Side-chain changes in a minibinder against a Brassica K-box protein

The target was a K-box domain-containing protein from Brassica, possibly a single domain of it: MDQKELDQMRKVVTELMKELKAMAMARTTVDVESYILKAKIKNREEELDHKRKVVKELEMDNLILDLEDGCRSLDDLSQTEVNDLRSYTSEKIAWFEREISRQSEPSTSVNEPILGDDVPKASDHVAPEGGPSSLPSDDNEDMKKRDGESSKSGGADDA

The starting binder was a miniprotein of 63 residues: SREIKMLKALALEYGKMFLQYVPRSIEAAPKSGREDRRLLREARDNRLMARGLLSQARRVAAQ

Here is the predicted structure of the unmutated complex.
């Protein structure tokens, strides 16, 4: 085997190794991009879940008001509506019980964020909470904070 | 501030009672349409009471 053939073989091997490295780098880049996209999808799914909760609570508030006004009858509710209403009211009753307990305790922490005015929000539609005042859901940030504008990285926007 | 705290506490109690009347009306509906309508009226009355107490708390705070 002469020196010319050895040099050609070395060139071919070098070119093959170069191509294999480029293919490996491309695969690594794709893997990183896939990971980032999966994280973005997960974040969007969480935002949709928050928005679904907000919509559901508004539906429950409206259902209660419609029952009070006689626009709907308890006889006309589906089993799903009945179950949802029971779950919703139980959740809100528990919230009220926690707030009542918090107000009756001497504060051991310096300043409870009572100035959070959570209750006045409830009075927007109807005091206290029959309205769409489910503070956690109204204040949940999925409309503003996690998605477009309210993404904390609003920075995606201003960076 | 003590008066505002008391008004808010009362509003919370009426808000809780308002919401408690809703599942009670659901439980009553198979037995009596008169009772379910009564419980929904109680829910409404408690909601309006809580709203009134919060409005009064806001007026006191504005003084």
């Amino acid at each position: 085997m002469d020196q010319k053939e050895l040099d050609q073989m070395r060139k071919v091997v070098t070119e093959l190794m170069k191509e294999l490295k480029a293919m490996a780098m491309a695969r690594t880049t794709v893997d990183v991009e896939s990971y980032i996209l999966k994280a973005k999808i997960k974040n969007r799914e969480e935002e949709l879940d928050h928005k679904r909760k907000v919509v559901k609570e508004l539906e429950m508030d409206n259902l209660i008001l419609d029952l009070e006004d006689g626009c709907r009858s308890l006889d006309d509710l589906s089993q799903t509506e009945v179950n949802d209403l029971r779950s919703y009211t139980s959740e809100k009753i528990a919230w009220f019980e926690r707030e009542i307990s918090r107000q009756s305790e001497p504060s051991t922490s310096v300043n409870e964020p009572i100035l959070g005015d959570d209750v006045p929000k409830a009075s927007d539609h109807v005091a206290p909470e029959g309205g769409p005042s489910s503070l956690p859901s109204d204040d949940n940030e999925d409309m503003k904070k996690r998605d477009g504008e309210s993404s904390k990285s609003g920075g995606a926007d201003d960076a | 501030s003590r008066e505002i705290k008391m008004l808010k506490a009362l509003a919370l109690e009426y808000g809780k009672m308002f919401l408690q009347y809703v599942p009670r009306s659901i439980e009553a509906a198979p037995k009596s349409g008169r009772e379910d309508r009564r419980l929904l009226r109680e829910a409404r009355d408690n909601r309006l009471m809580a709203r009134g107490l919060l409005s009064q708390a806001r007026r006191v705070a504005a003084q």

The site lay on target helices and mixed hydrophobic side chains with acidic ones. In the starting model, the binder's first helix ran along target L85, T89, I93, F96 and I100 and also reached I64 and L74. Its second helix met target L65, L67, E68 and L74. Below, residues numbered 64 or higher belong to the target, and the rest to the binder.

All structures and binding effects described here were computed, and none was measured. Each round mutated the best design so far, called the incumbent, and was judged against it.

Round 1. The mutations L to V at position 12 and E to K at position 13 made predicted affinity fall sharply. In the first helix, binder L12 had rested against target F96, E99, I100 and Q103, and E13 against I100. The variant could not be placed reliably on the target. Valine's shorter reach or the reversed charge may have been responsible, but the two were not separated.

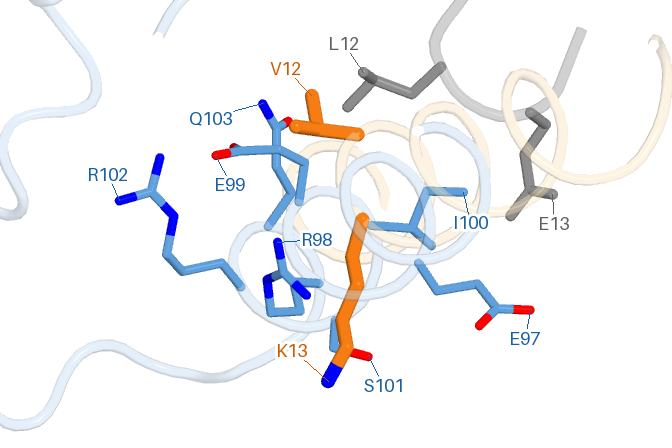
L to V at position 12 and E to K at position 13, overlaid on the incumbent's pose, with old side chains gray, new ones orange and target residues, including E99, I100 and Q103, blue. Here and below, any dashes link polar atoms that lie close in one sampled model; only those that persist from model to model count as bonds in the text.

Round 2. R to L at position 47 was predicted to be very harmful. From the second helix, binder R47 had lain against target L65 and formed a salt bridge with E68. Leucine offers a greasy surface but no charge, so loss of the ion pair plausibly explains why no dependable binding arrangement emerged.

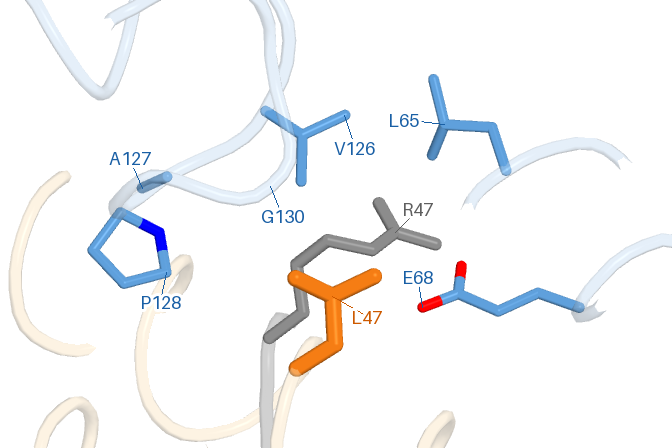
R to L at position 47, overlaid on the incumbent's pose near target L65 and E68.

Round 3. With R to V at position 44, the design scored far below the incumbent. Binder R44, about a turn from R47, had leaned on target E68, and the valine variant's placement was uncertain. A short, branched, uncharged residue probably suited this acidic patch poorly, and valine is also a weaker helix former than arginine.

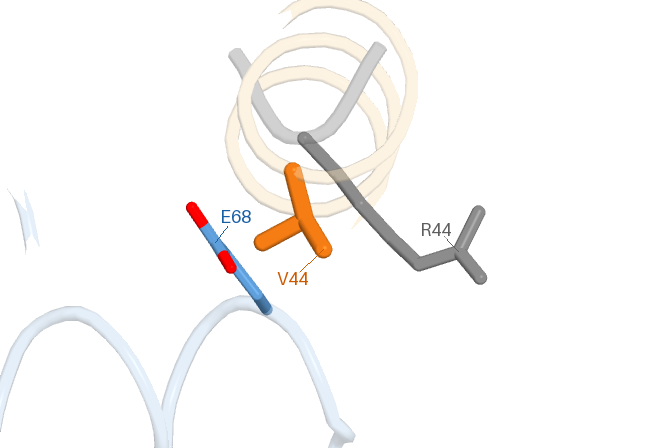
R to V at position 44, overlaid on the incumbent's pose beside target E68.

Round 4. A to L at position 11 together with L to T at position 40 was computed to be strongly unfavorable. Binder A11 had made no consistent contact, whereas L40 in the second helix had touched target L67. No trustworthy complex was obtained. Weakening that leucine pairing with a small polar residue is a reasonable suspect, although added bulk at position 11 cannot be excluded.

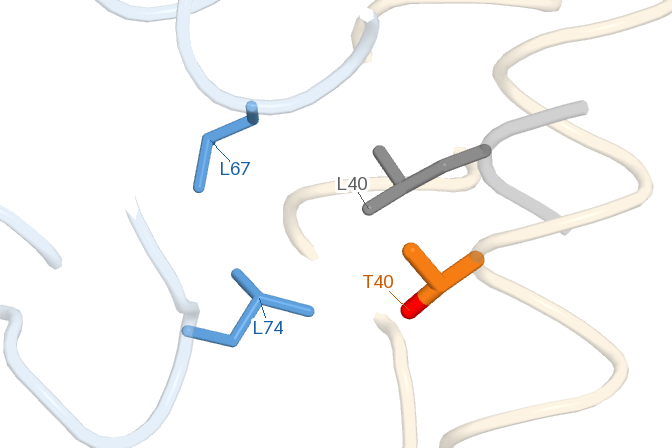
L to T at position 40, overlaid on the incumbent's pose near target L67 and L74.

Round 5. A to M at position 29 was predicted to impair binding severely. Binder A29, late in the first helix, had sat against target L74, and the variant found no convincing pose. Where a methyl group already reaches the target, there may be too little room for methionine.

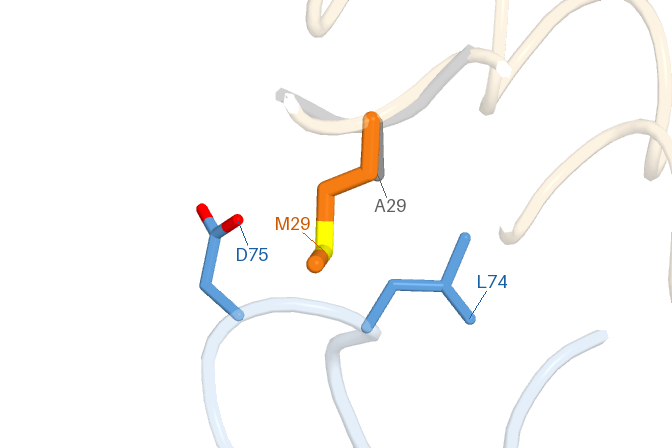
A to M at position 29, overlaid on the incumbent's pose beside target L74 and D75.

Round 6. After L to Y at position 12 and R to L at position 58, predicted affinity fell steeply. Binder L12 had occupied the patch around target F96 and I100, while R58 in the second helix had no regular partner. The variant's pose was too uncertain to interpret. Tyrosine's hydroxyl may have fitted badly, or losing R58 may have affected the binder itself. The starting design remained the incumbent.

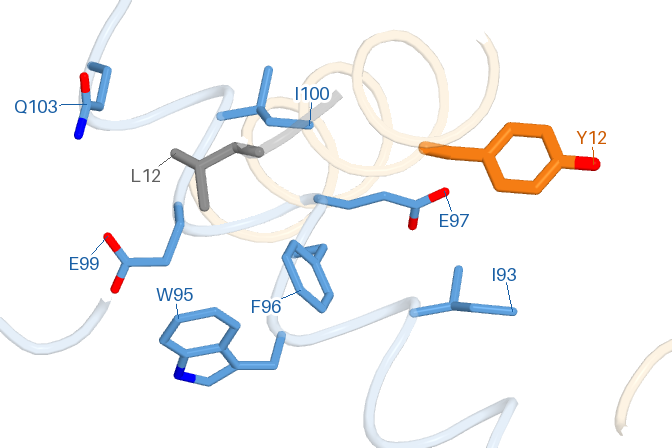
L to Y at position 12, overlaid on the incumbent's pose among target F96, E99, I100 and Q103.

Round 7. L to F at position 19 made predicted affinity rise sharply. In the middle of the first helix, binder L19 had contacted target K92, I93 and F96. Phenylalanine kept these and added Y88 and T89, with the binder in a different pose. The larger, flat ring probably filled this partly aromatic surface more completely. This variant became the incumbent.

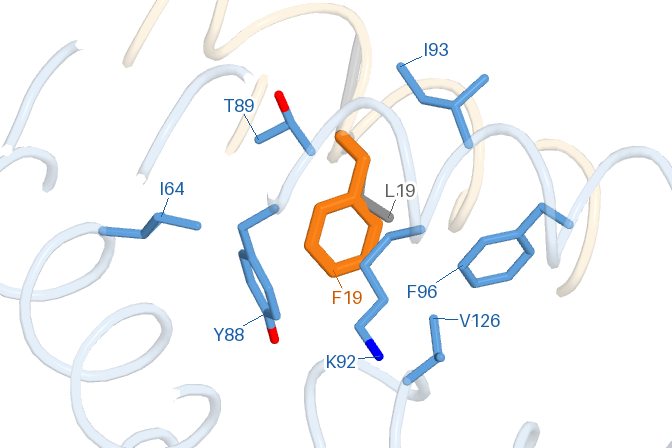
L to F at position 19, with the old binder overlaid on the new pose, among target Y88, T89, K92, I93 and F96.

Round 8. A to K at position 43 scored far below the incumbent. Binder A43 in the second helix had only grazed target E68. Although lysine could in principle pair with that glutamate, the variant had no reliable placement. The position may have been too confined for a long side chain, whatever its charge.

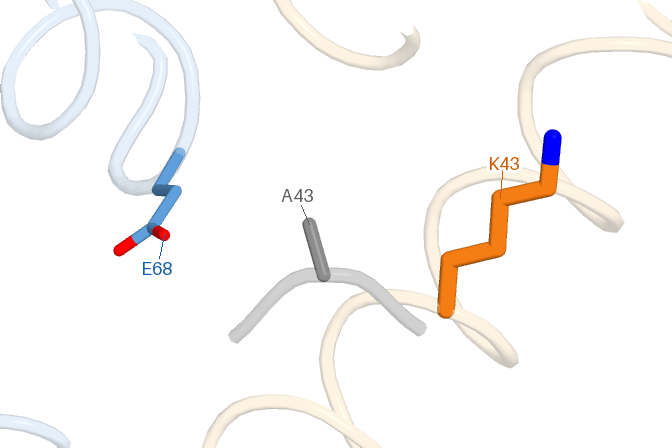
A to K at position 43, overlaid on the incumbent's pose beside target E68.

Round 9. F to L at position 18 was computed to be highly unfavorable. Binder F18 in the first helix had rested on target I64, and with leucine no credible complex formed. Leucine may have given up the ring's reach toward I64 while offering no other interaction in exchange.

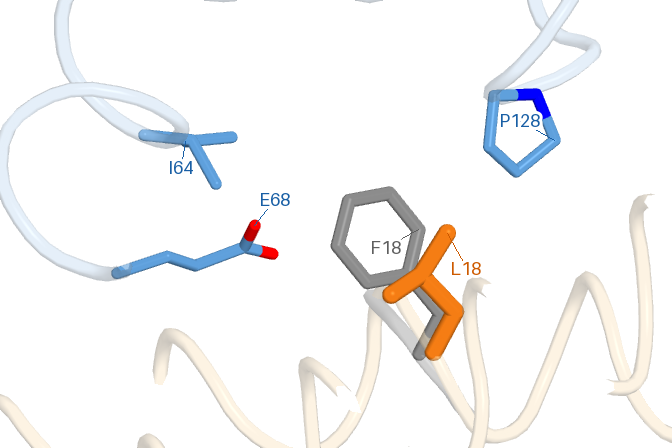
F to L at position 18, overlaid on the incumbent's pose near target I64 and E68.

Round 10. R to K at position 44 was predicted to impair binding. Lysine still lay against target E68, as arginine had, but the pose shifted and binder V22 lost its contact with target L85. The penalty was milder than valine's had been in the starting design. This suggests that length and charge supplied part of what was needed, and arginine's broad guanidinium group something more.

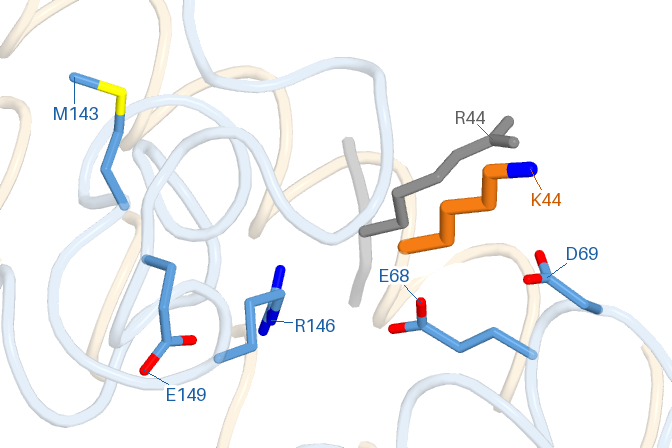
R to K at position 44, near target E68 and D69.

Round 11. With R to H at position 41, predicted affinity fell. Neither side chain at this second-helix position held a consistent contact with the target, yet the binder adopted a different pose. The contacts do not explain the loss.

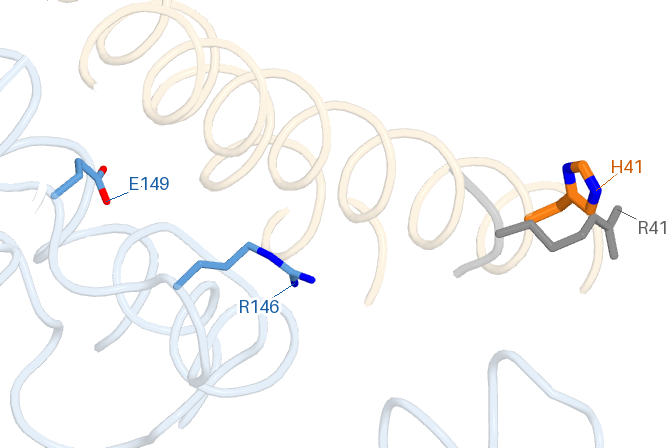
R to H at position 41, with target R146 and E149.

Round 12. F to R at position 18 was predicted to improve binding. The ring's contact with target I64 gave way to a salt bridge with E68. As the pose shifted, binder F19 picked up I64 and left Y88, and I26 gained L74 and V82, while V22 lost I64 and P23 drew back from T89. The ion pair probably paid off because F19 could cover the hydrophobic spot left behind. The new incumbent carried R18 and F19.

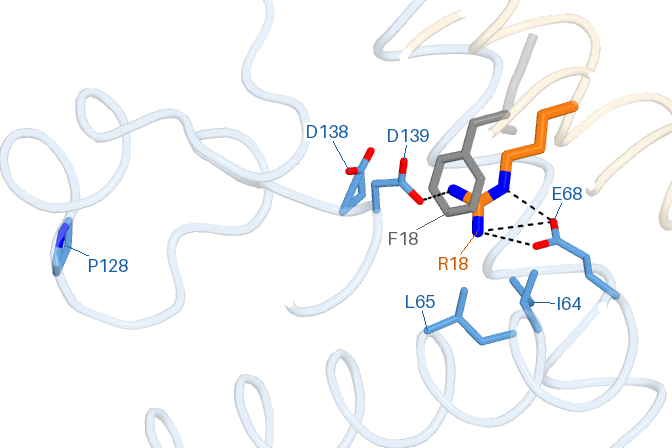
F to R at position 18, near target I64, L65 and E68.

Round 13. P to Y at position 23 combined with D to A at position 36 scored above the incumbent. Binder P23 had only brushed target T89, whereas tyrosine lay against R86 and T89. In the second helix, D36 had touched target L74 but sat near the like-charged D75; alanine removed that charge and scarcely reached L74. In the shifted pose, binder V22 regained I64, and I26 lost L74 and V82. Better packing, a first helix freed of proline and reduced repulsion could each have contributed. Both mutations were carried forward.

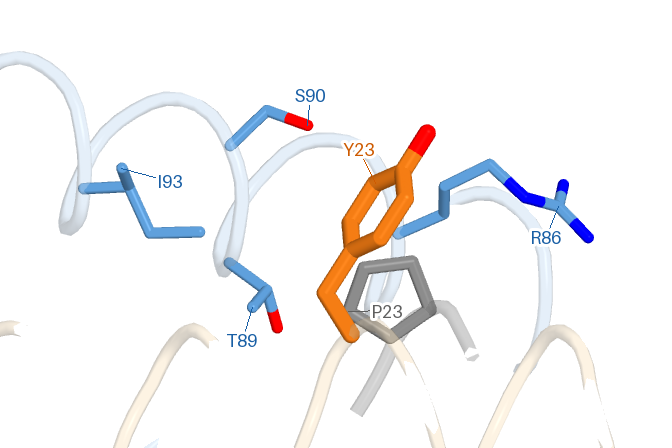
P to Y at position 23, near target R86, T89, S90 and I93.

Round 14. E to R at position 13 was predicted to be harmless but brought no gain, and it was not kept. Both side chains contacted target I100, despite a shift in pose. That contact probably relied on the hydrocarbon stem they share more than on the charge at the tip.

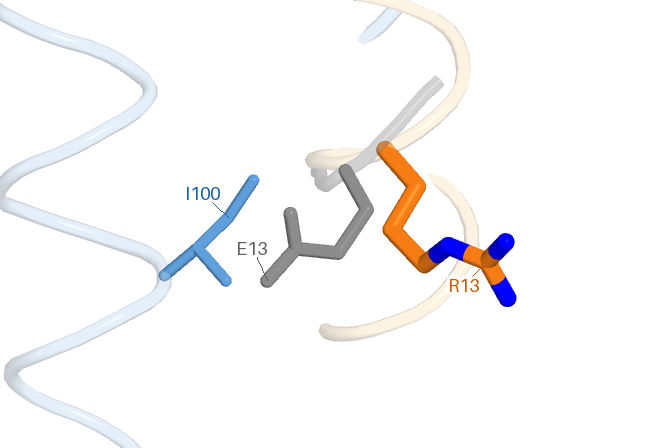
E to R at position 13, beside target I100.

Round 15. L to K at position 12 and G to M at position 15 left predicted affinity about level. Binder L12 had contacted target W95, F96, E99, I100 and Q103. In a shifted pose, lysine kept F96, formed a salt bridge with E99 and hydrogen-bonded to Q103, but lost W95 and I100 and approached the positive R102. Methionine settled on F96, which glycine had hardly reached. Gains and losses may have cancelled, and the incumbent stood.

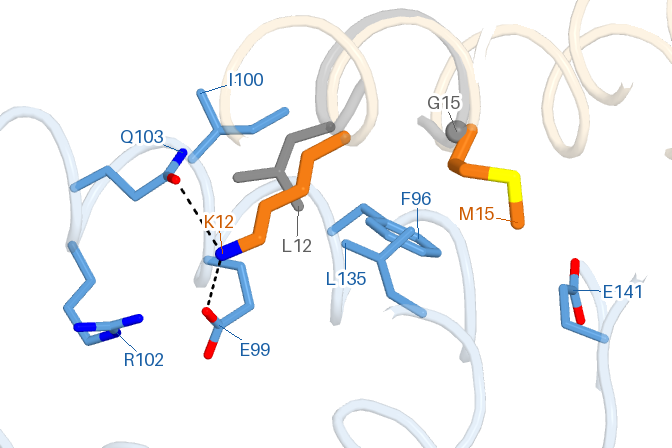
L to K at position 12 and G to M at position 15, among target F96, E99, I100, R102 and Q103.

Round 16. L to K at position 40 plus R to K at position 47 was predicted to be very harmful. Binder L40 had covered target L67 and L74, while R47 had touched L65 and paired with E68 and D69. Neither lysine held a lasting contact. The pose shifted, binder A43 and R44 lost E68, and R44 lost its salt bridge to D69. New contacts from F19 to target Y88 and from Y23 to I93 apparently could not make up for the loosened second helix. The blame could not be divided between the mutations.

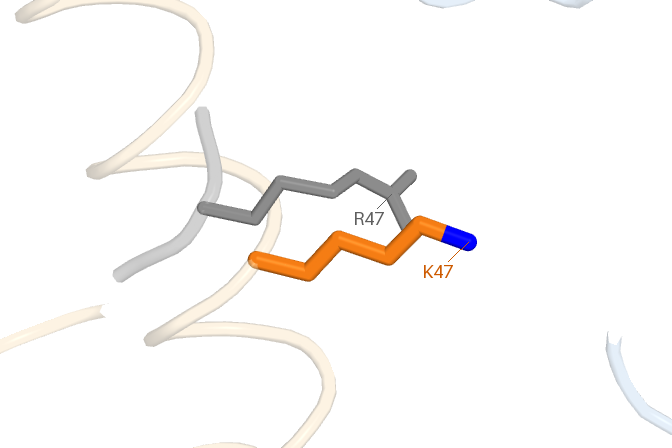
R to K at position 47, with the old binder overlaid on the new pose and no target residue near enough to draw.

Round 17. Q to F at position 20 with I to M at position 26 was computed to be neutral. In the shifted pose, phenylalanine only skimmed target I93, where glutamine had made fuller contact, and methionine took over isoleucine's contacts with L85 and R86. Neither first-helix mutation found a new partner, which may explain the level result. Neither was retained.

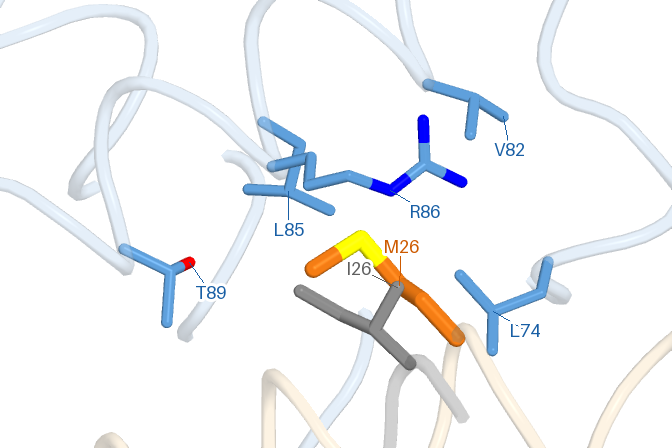
I to M at position 26, near target L74, V82, L85 and R86.

Round 18. L to F at position 12 and Y to Q at position 23 scored about even with the incumbent, which stayed. Phenylalanine kept target W95, F96, E99 and I100 but lost Q103. With the pose shifted, glutamine exchanged tyrosine's contacts at R86 and T89 for a hydrogen bond to S90 and contact with I93. The pair seemed to offer a comparable way of covering the same target surface.

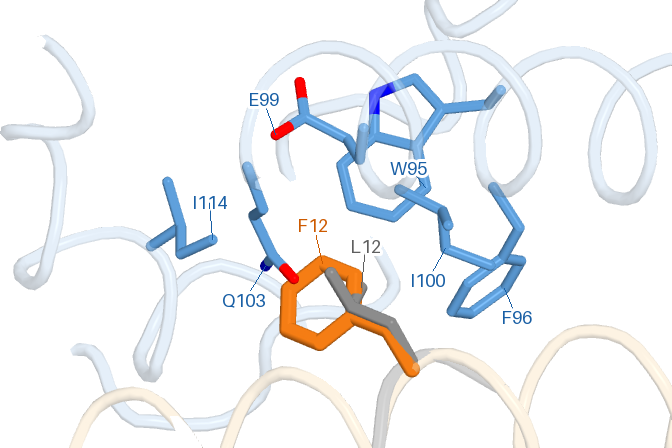
L to F at position 12, with the old binder overlaid on the new pose, among target W95, F96, E99 and I100.

Round 19. R to N at position 18 left predicted affinity essentially unchanged and was not adopted. A hydrogen bond to target E68 replaced the salt bridge, and binder L40 also reached E68 as the pose shifted. A polar partner for that glutamate therefore appeared sufficient here, even without a positive charge.

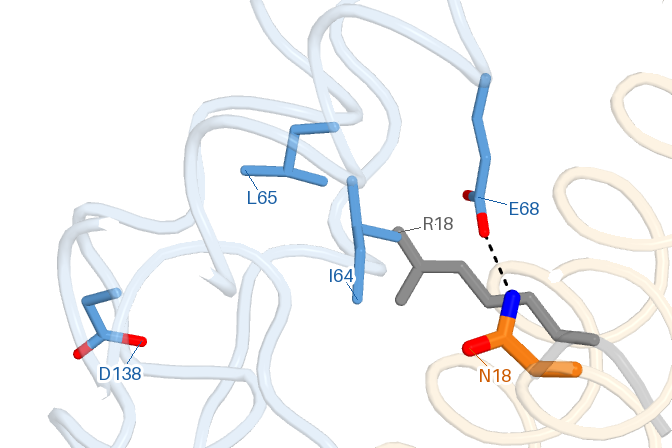
R to N at position 18, near target I64, L65 and E68.

The best design overall came from round 13 and scored far above the start. It carried F to R at position 18, L to F at position 19, P to Y at position 23 and D to A at position 36, and its interface was predicted with confidence.

Its sequence was: SREIKMLKALALEYGKMRFQYVYRSIEAAPKSGREARRLLREARDNRLMARGLLSQARRVAAQ

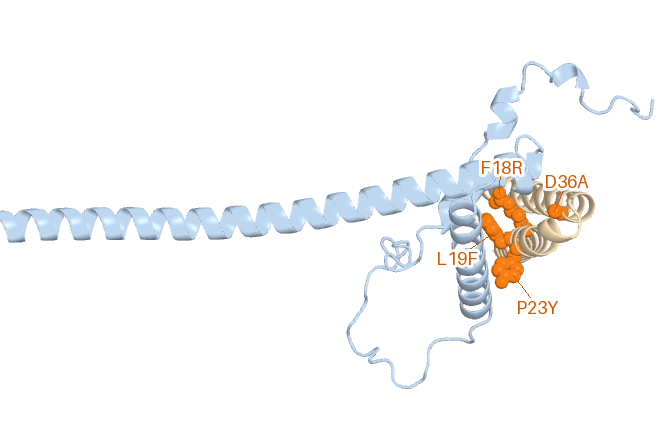
The whole final complex, with the target pale blue, the binder pale orange and side chains that differ from the start as orange spheres.

Along the binder's first helix, the predictions favored broad coverage of the target's hydrophobic surface. Phenylalanine at position 19 gave the largest single gain and finally contacted target I64, T89, K92, I93 and F96, flanked by the hydrophobic L12, V22 and I26. Position 18 did best with a polar partner for target E68, either arginine or asparagine. Tyrosine or glutamine served at position 23, and alanine at position 36 avoided an acid beside target D75, though each was tested only alongside another mutation. Positions 12, 13, 20 and 26 accepted some changes in the best design, but pairs including valine or tyrosine at position 12 fared badly in the starting one.

On the second helix, the predictions favored arginine at positions 44 and 47, facing target E68 and D69, and leucine at position 40 against L67 and L74, although position 40 was never changed alone. They disfavored replacing those arginines with aliphatic residues or even lysine, putting leucine at position 18 or histidine at position 41, and swapping the alanines at positions 29 and 43 for long side chains. The preferred binder laid an aromatic and aliphatic face on the target's hydrophobic patches, met its acidic patch with arginines and kept those two close-lying alanines small.